The target is an SH3 domain-containing protein from Flavonifractor.

Target sequence: MEGNPGRAPRLVGVVVNCLDLTIRKSPGNEAEVTGHLSVLTEVLVDMDKSTEDFYRVLARNGIAGFCPKKYVAIRR

Starting nanobody, numbered sequentially along its chain: DVQLVESGGGLVQPGGSLRLSCAASESGFSIYHMAWYRQGPGEQRELVAVILNNGNTHYADSVKGRFTISRDNAKNMVYLLMSNLRPEDTAVYYCNRSPSGPWGQGTQVTVSS

The two are predicted to dock like this:
Amino acid sequence: MEGNPGRAPRLVGVVVNCLDLTIRKSPGNEAEVTGHLSVLTEVLVDMDKSTEDFYRVLARNGIAGFCPKKYVAIRR
Amino acid sequence: DVQLVESGGGLVQPGGSLRLSCAASESGFSIYHMAWYRQGPGEQRELVAVILNNGNTHYADSVKGRFTISRDNAKNMVYLLMSNLRPEDTAVYYCNRSPSGPWGQGTQVTVSS
């Protein structure tokens, strides 16, 4: 089904530690905003595209981008 | 939306303890992440604590080490055990699975020196 050999599976994460999480186009607290997610929103986390301090996330409503790791808890 | 009823608030001295309860009416409660929120006088509503559907917990820095969130999925209950209460903890406390509302009445906690 997926055509990307070698890509790690995406994990499920949950927005925590803030009421409203700003999602940005690139890693960094001043990058262009792509959207906002509320606390308790589930996201897919792409570990291959994540950086040391930022997760790359995709929400079901289509918002995608980067946010600080402290605001997303990986749900095992 | 599920109906959520908060209770257990009251007047307490600094250093005291209270346990707040949140009763949910929805079947399938165990699949939801839940949170406690609070709104103090003249303040915006803030996140206090989160409990995920797998039991993992997360806390605001201002309450870490003093507050404990827990859940009882068999009873459709979420709890907030508050210890070592401070005047700045004075607020109306709400529980919800969504920060967008609708909000219930909440339960008032007043910490008075």
């Amino acid at each position: 089904m997926e055509g990307n050999p070698g890509r790690a599976p995406r994990l499920v994460g949950v927005v925590v530690n803030c009421l409203d999480l700003t999602i940005r186009k690139s890693p960094g607290n001043e990058a262009e905003v792509t959207g906002h997610l509320s606390v308790l929103t589930e996201v897919l986390v792409d570990m291959d595209k994540s950086t040391e301090d930022f997760y790359r996330v995709l929400a079901r409503n289509g918002i995608a981008g980067f946010c600080p790791k402290k605001y997303v808890a990986i749900r095992r | 939306d599920v109906q959520l009823v908060e209770s257990g608030g009251g007047l307490v001295q600094p250093g005291g303890s209270l346990r707040l309860s949140c009763a949910a009416s929805e079947s399938g409660f165990s699949i939801y992440h839940m949170a406690w929120y609070r709104q103090g006088p003249g303040e915006q509503r803030e996140l206090v604590a989160v409990i995920l559907n797998n039991g993992n917990t997360h806390y605001a820095d201002s309450v870490k080490g003093r507050f404990t969130i827990s859940r009882d999925n068999a009873k459709n209950m979420v709890y907030l055990l508050m210890s070592n209460l401070r005047p700045e903890d004075t607020a109306v406390y709400y529980c919800n699975r969504s920060p967008s509302g609708p909000w219930g009445q909440g339960t008032q906690v007043t910490v008075s020196s």

All structures and binding outcomes described here are computed rather than measured.

What does the swap H58D do in the binder's CDR2, where histidine rests against target V16 and A73?

Prediction: Binding is predicted to be far weaker, and the variant cannot be placed reliably on the target. Aspartate probably pays a high price for shedding water beside two nonpolar residues. The starting design remains the running best.

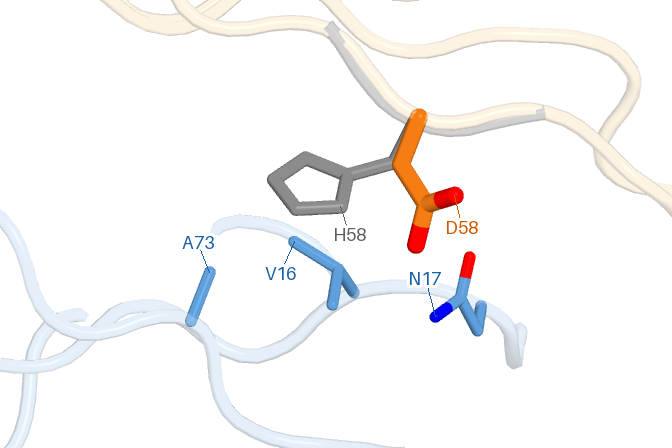
H58D laid onto the earlier pose, with the old side chain gray, the new one orange, and target V16, N17 and A73 blue. Here and below, any dashes link polar atoms that lie close in one sampled model; a bond that most other predictions lack is treated as absent in the text.

How does N53Q fare, lengthening a CDR2 asparagine that only grazes target R75?

Prediction: The variant comes out behind. Glutamine makes the same faint contact with R75, so the contacts do not explain the loss.

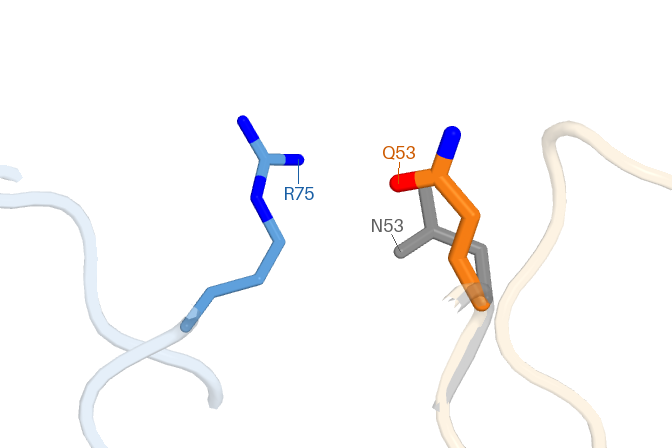
N53Q beside target R75.

Binder S98, in CDR3, has only a glancing contact with target L40. What happens with S98W?

Prediction: The calculation strongly disfavors it and finds no dependable binding arrangement. Although tryptophan often suits nonpolar surfaces, its double ring may be too large for the space around this serine.

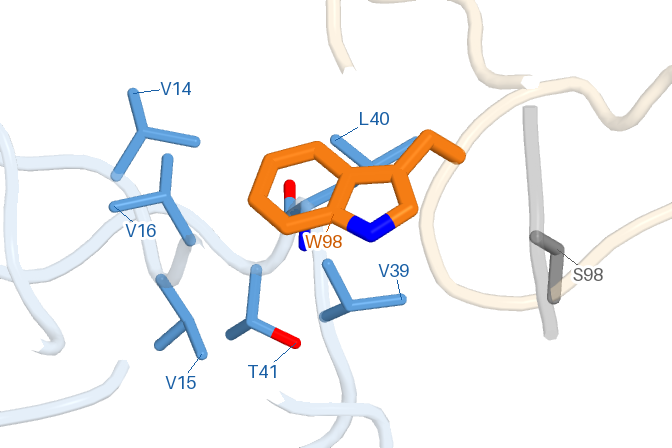
S98W laid onto the earlier pose, with target residues including V39, L40 and T41.

What if L52D and N54T come together in CDR2, where L52 lies against target V14 and N54 brushes target R75 and R76?

Prediction: Expected binding is much weaker, with no trustworthy model of the complex. Putting a charge against V14 is a plausible cause, but the effects of the two swaps cannot be separated.

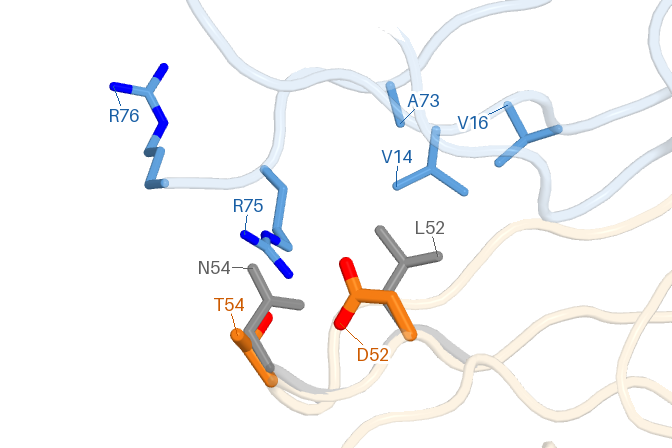
L52D and N54T laid onto the earlier pose, near target V14, R75 and R76.

Does anything change with R97N, which removes a positive CDR3 side chain at the fringe of target L40?

Prediction: The variant comes out about level and is not carried forward. N97 stays just as marginal to L40, while binder A35 gains a contact with that leucine. The arginine appears dispensable.

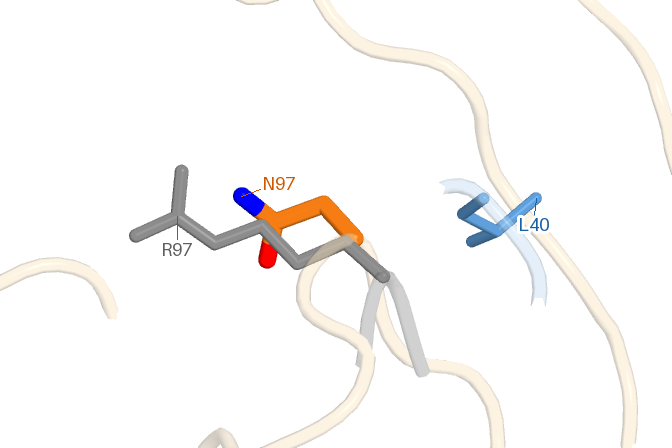
R97N beside target L40.

And if R97N is paired with N54E, replacing binder residues that lightly touch target L40 and target R75 and R76, respectively?

Prediction: The pair is expected to hurt. E54 settles against R75 and N97 still grazes L40, but binder H33 loses its contact with L40. Since R97N alone is neutral, N54E is the likelier cause. Its longer side chain may shift the fit enough to outweigh any attraction to arginine.

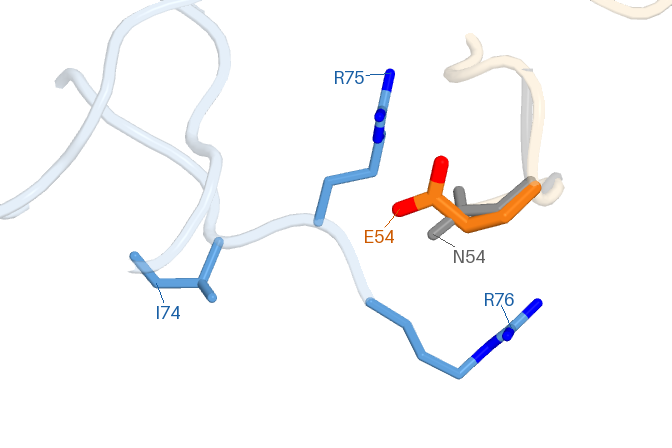
N54E with target I74, R75 and R76.

In CDR3, binder P99 sits against target S38 and V39. What is the effect of P99L?

Prediction: Modelled binding is weaker. Leucine keeps the contact with S38 but loses V39. Proline's compact ring probably fits this spot better, and it may also hold the loop in shape.

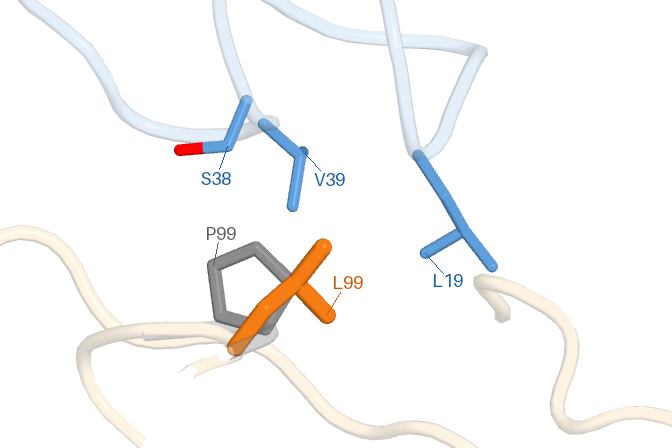
P99L with target L19, S38 and V39.

What about N53M, which puts a flexible, nonpolar side chain where the CDR2 asparagine skims target R75?

Prediction: This swap is disfavored by the calculation, even though methionine lies more fully against R75. With glutamine also behind, the loop may prefer asparagine's short side chain or the backbone shapes it allows. An added contact need not improve a design.

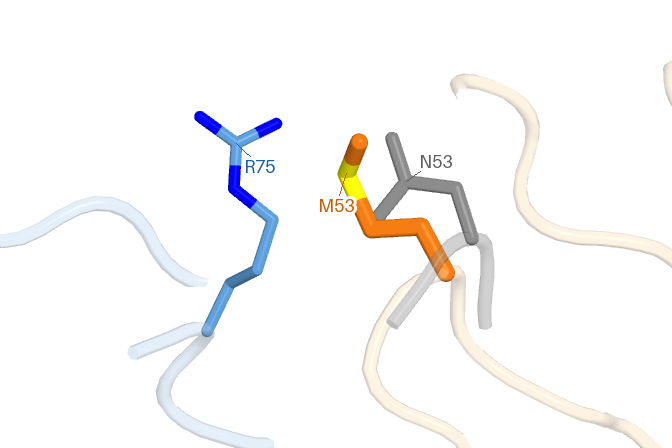
N53M beside target R75.

Binder Y59, in CDR2, makes only slight contact with target N17. How does Y59P compare?

Prediction: It comes out ahead, and the Y59P variant becomes the running best. Proline is just as peripheral to N17, so the contacts offer no explanation. Its restricted backbone might steady the neighboring binder residue H58 against the target.

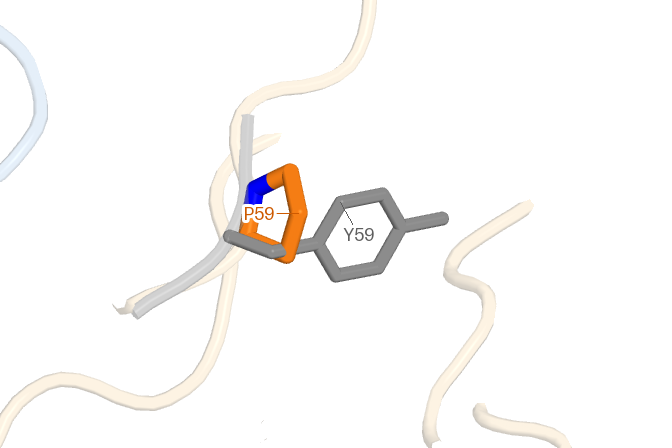
Y59P, with no target residue close enough to be drawn.

With P59 in place, what does N96K do at the base of CDR3, where asparagine just reaches target L40?

Prediction: The variant falls far behind the running best. Lysine still only grazes L40, and binder P99 loses its contact with target V39. A long, charged side chain here may disturb how CDR3 sits.

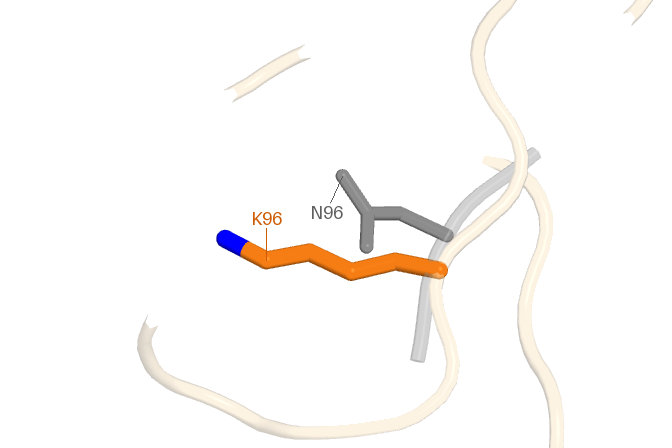
N96K, with no target residue near enough to show.

Suppose CDR2 takes two aromatic rings, L52Y and N53H, where leucine meets target V14 and asparagine brushes target R75. What follows?

Prediction: Computed binding is far weaker, and the binder's placement becomes uncertain. Tyrosine may crowd the surface around V14, or histidine may suit the loop poorly. Neither swap can be blamed alone.

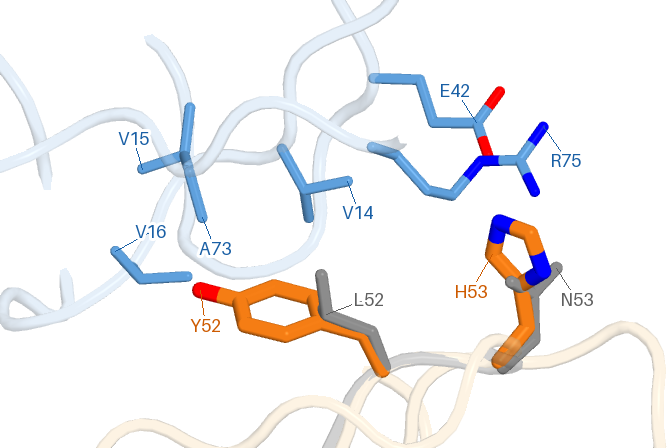
L52Y and N53H laid onto the earlier pose, near target V14, V16, E42 and R75.

Binder H33, in CDR1, lies against target V14, L40 and E42 and forms a hydrogen bond to E42. What comes of H33G?

Prediction: The swap is expected to hurt. Glycine retains only a faint contact with L40, and the hydrogen bond is gone. Histidine probably suits this site because it can cover nonpolar side chains while offering a polar partner to glutamate.

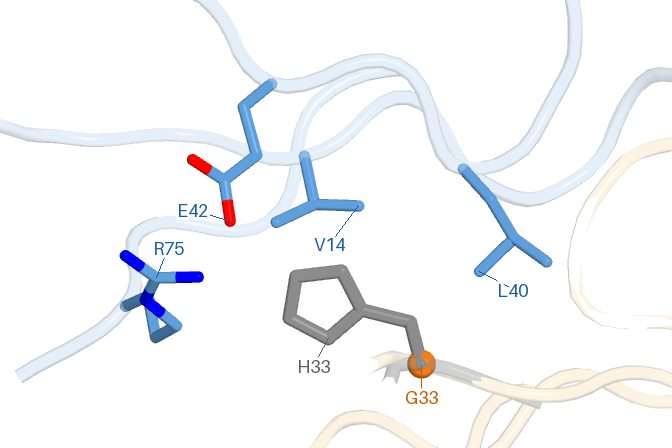
H33G with target V14, L40, E42 and R75.

What happens when A35L enlarges a CDR1 alanine that nestles against target L40 in the running best?

Prediction: The calculation puts this variant far behind. Leucine still contacts L40 and gains no new partner. The likely trouble is crowding, with room for a methyl group but little more.

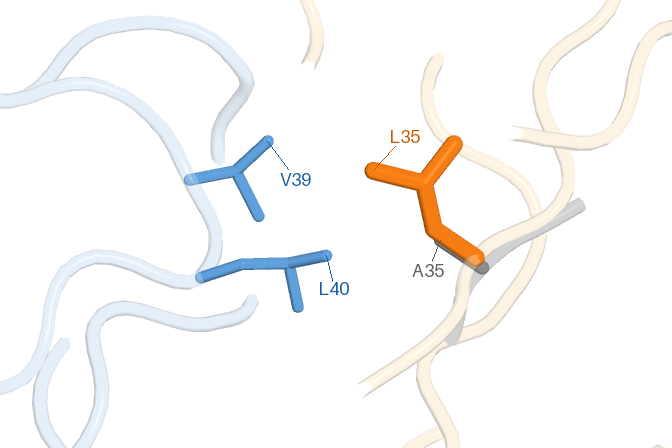
A35L with target V39 and L40.

How does N54S fare, shrinking the CDR2 asparagine at the edge of target R75 and R76?

Prediction: Predicted binding is weaker. Serine has no consistent contact with the target, which suggests that it is too short to engage the arginines.

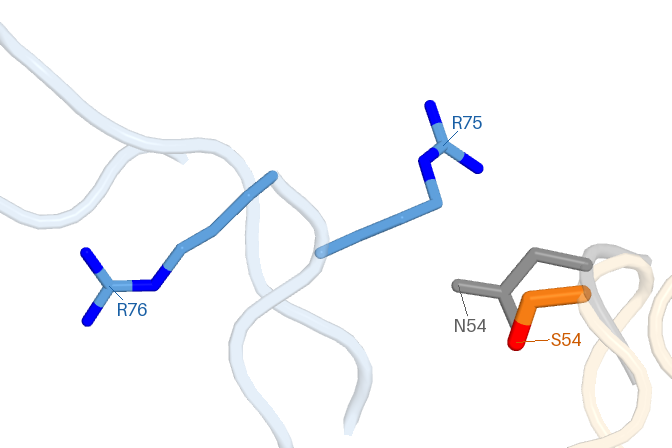
N54S with target R75 and R76.

Binder L52 rests on target V14, and binder R97 skims target L40. What do the conservative swaps L52I and R97K do together?

Prediction: Binding is predicted to be stronger, and both swaps join Y59P in the running best. I52 keeps V14 and adds a contact with target R75, while K97 remains marginal to L40. This variant alone cannot show which swap matters.

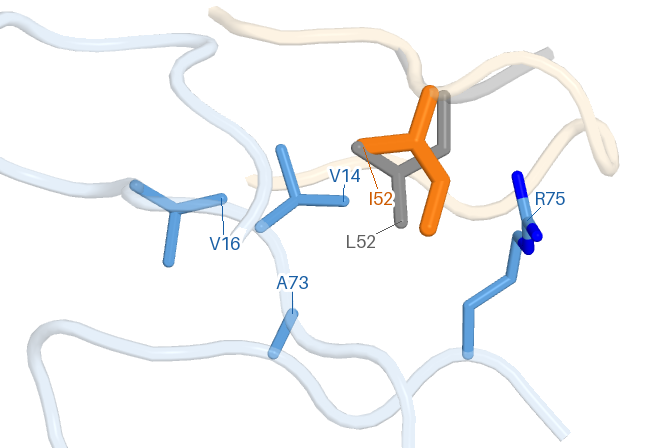
L52I with target V14, V16, A73 and R75.

What if I52L restores the CDR2 leucine, replacing the isoleucine that meets target V14 and R75, while binder K97 stays?

Prediction: Expected binding is essentially unchanged, and the running best keeps I52. Leucine holds V14 and gives up R75 at no evident cost. That points to R97K as the main source of the preceding gain, although its faint contact with target L40 does not reveal why.

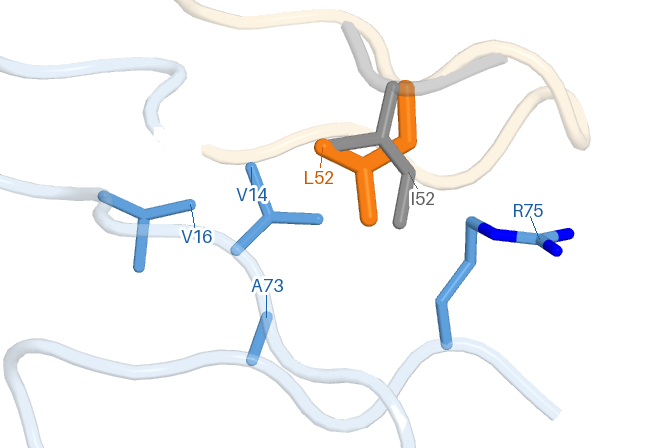
I52L with target V14, V16, A73 and R75.

In the running best, binder N54 lies against target R75. What does N54D do by adding a negative charge to this CDR2 position?

Prediction: The calculation has no clear preference, so N54 stays. Aspartate keeps the R75 contact and forms a hydrogen bond to the backbone of target R76, while binder I52 loses its contact with R75. These changes may cancel. Taken with serine and glutamate, the result suggests that length matters more here than charge.

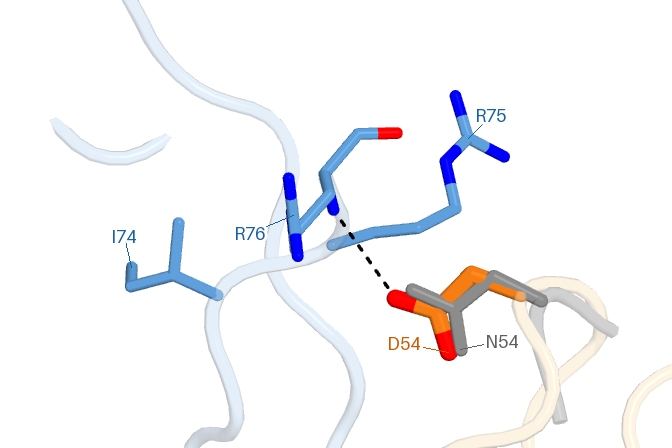
N54D with target I74, R75 and R76.

How does N96E compare, placing an acidic side chain where the CDR3 asparagine lightly touches target L40?

Prediction: It is expected to hurt badly. Glutamate only brushes target V39 and L40, and contacts disappear across the binder's loops: H33 with target L40, N54 with target R75, and P99 with target S38. Since lysine also fares poorly, this position probably cannot accommodate a longer, charged side chain of either sign.

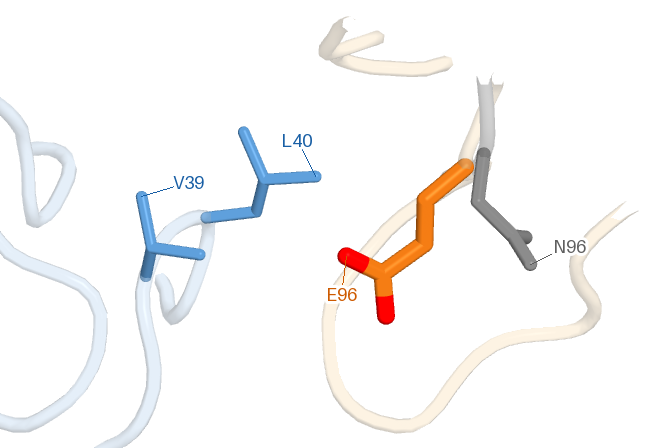
N96E with target V39 and L40.

The best design overall carries L52I, Y59P and R97K. Its predicted binding is far stronger than that of the starting nanobody, and its interface is modelled with confidence.

Final sequence: DVQLVESGGGLVQPGGSLRLSCAASESGFSIYHMAWYRQGPGEQRELVAVIINNGNTHPADSVKGRFTISRDNAKNMVYLLMSNLRPEDTAVYYCNKSPSGPWGQGTQVTVSS

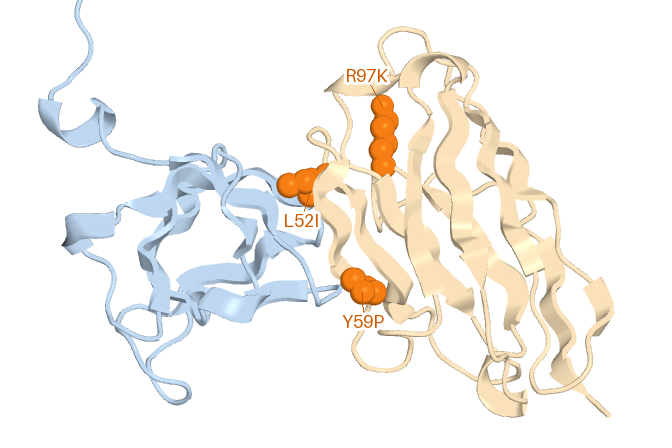
The whole final complex, with the target pale blue, the binder pale orange, and the side chains that differ from the start as orange spheres.

What does this target want from a binder?

The predictions favor a close, largely uncharged fit over target V14, V16, L19, V39, L40 and A73. On the binder, that means histidine at 33 to cover V14 and L40 and bond to target E42, a small alanine at 35, leucine or isoleucine at 52, histidine at 58, and proline at 99. Binder Y37, L47 and V50 supply further aromatic and aliphatic contacts, though no variant tests them.

Beside target R75, the calculation favors short polar side chains, with asparagine at binder position 53 and asparagine or aspartate at 54. It also favors proline at 59 and, by inference, lysine at 97, both of which have little direct contact with the target.

The predictions argue against extra bulk at binder positions 35 and 98, aspartate at 58, long charged residues at 96, longer side chains at 53, and the loss of H33 or P99. Aspartate and tyrosine at 52 are also suspect, although each appears only alongside another swap.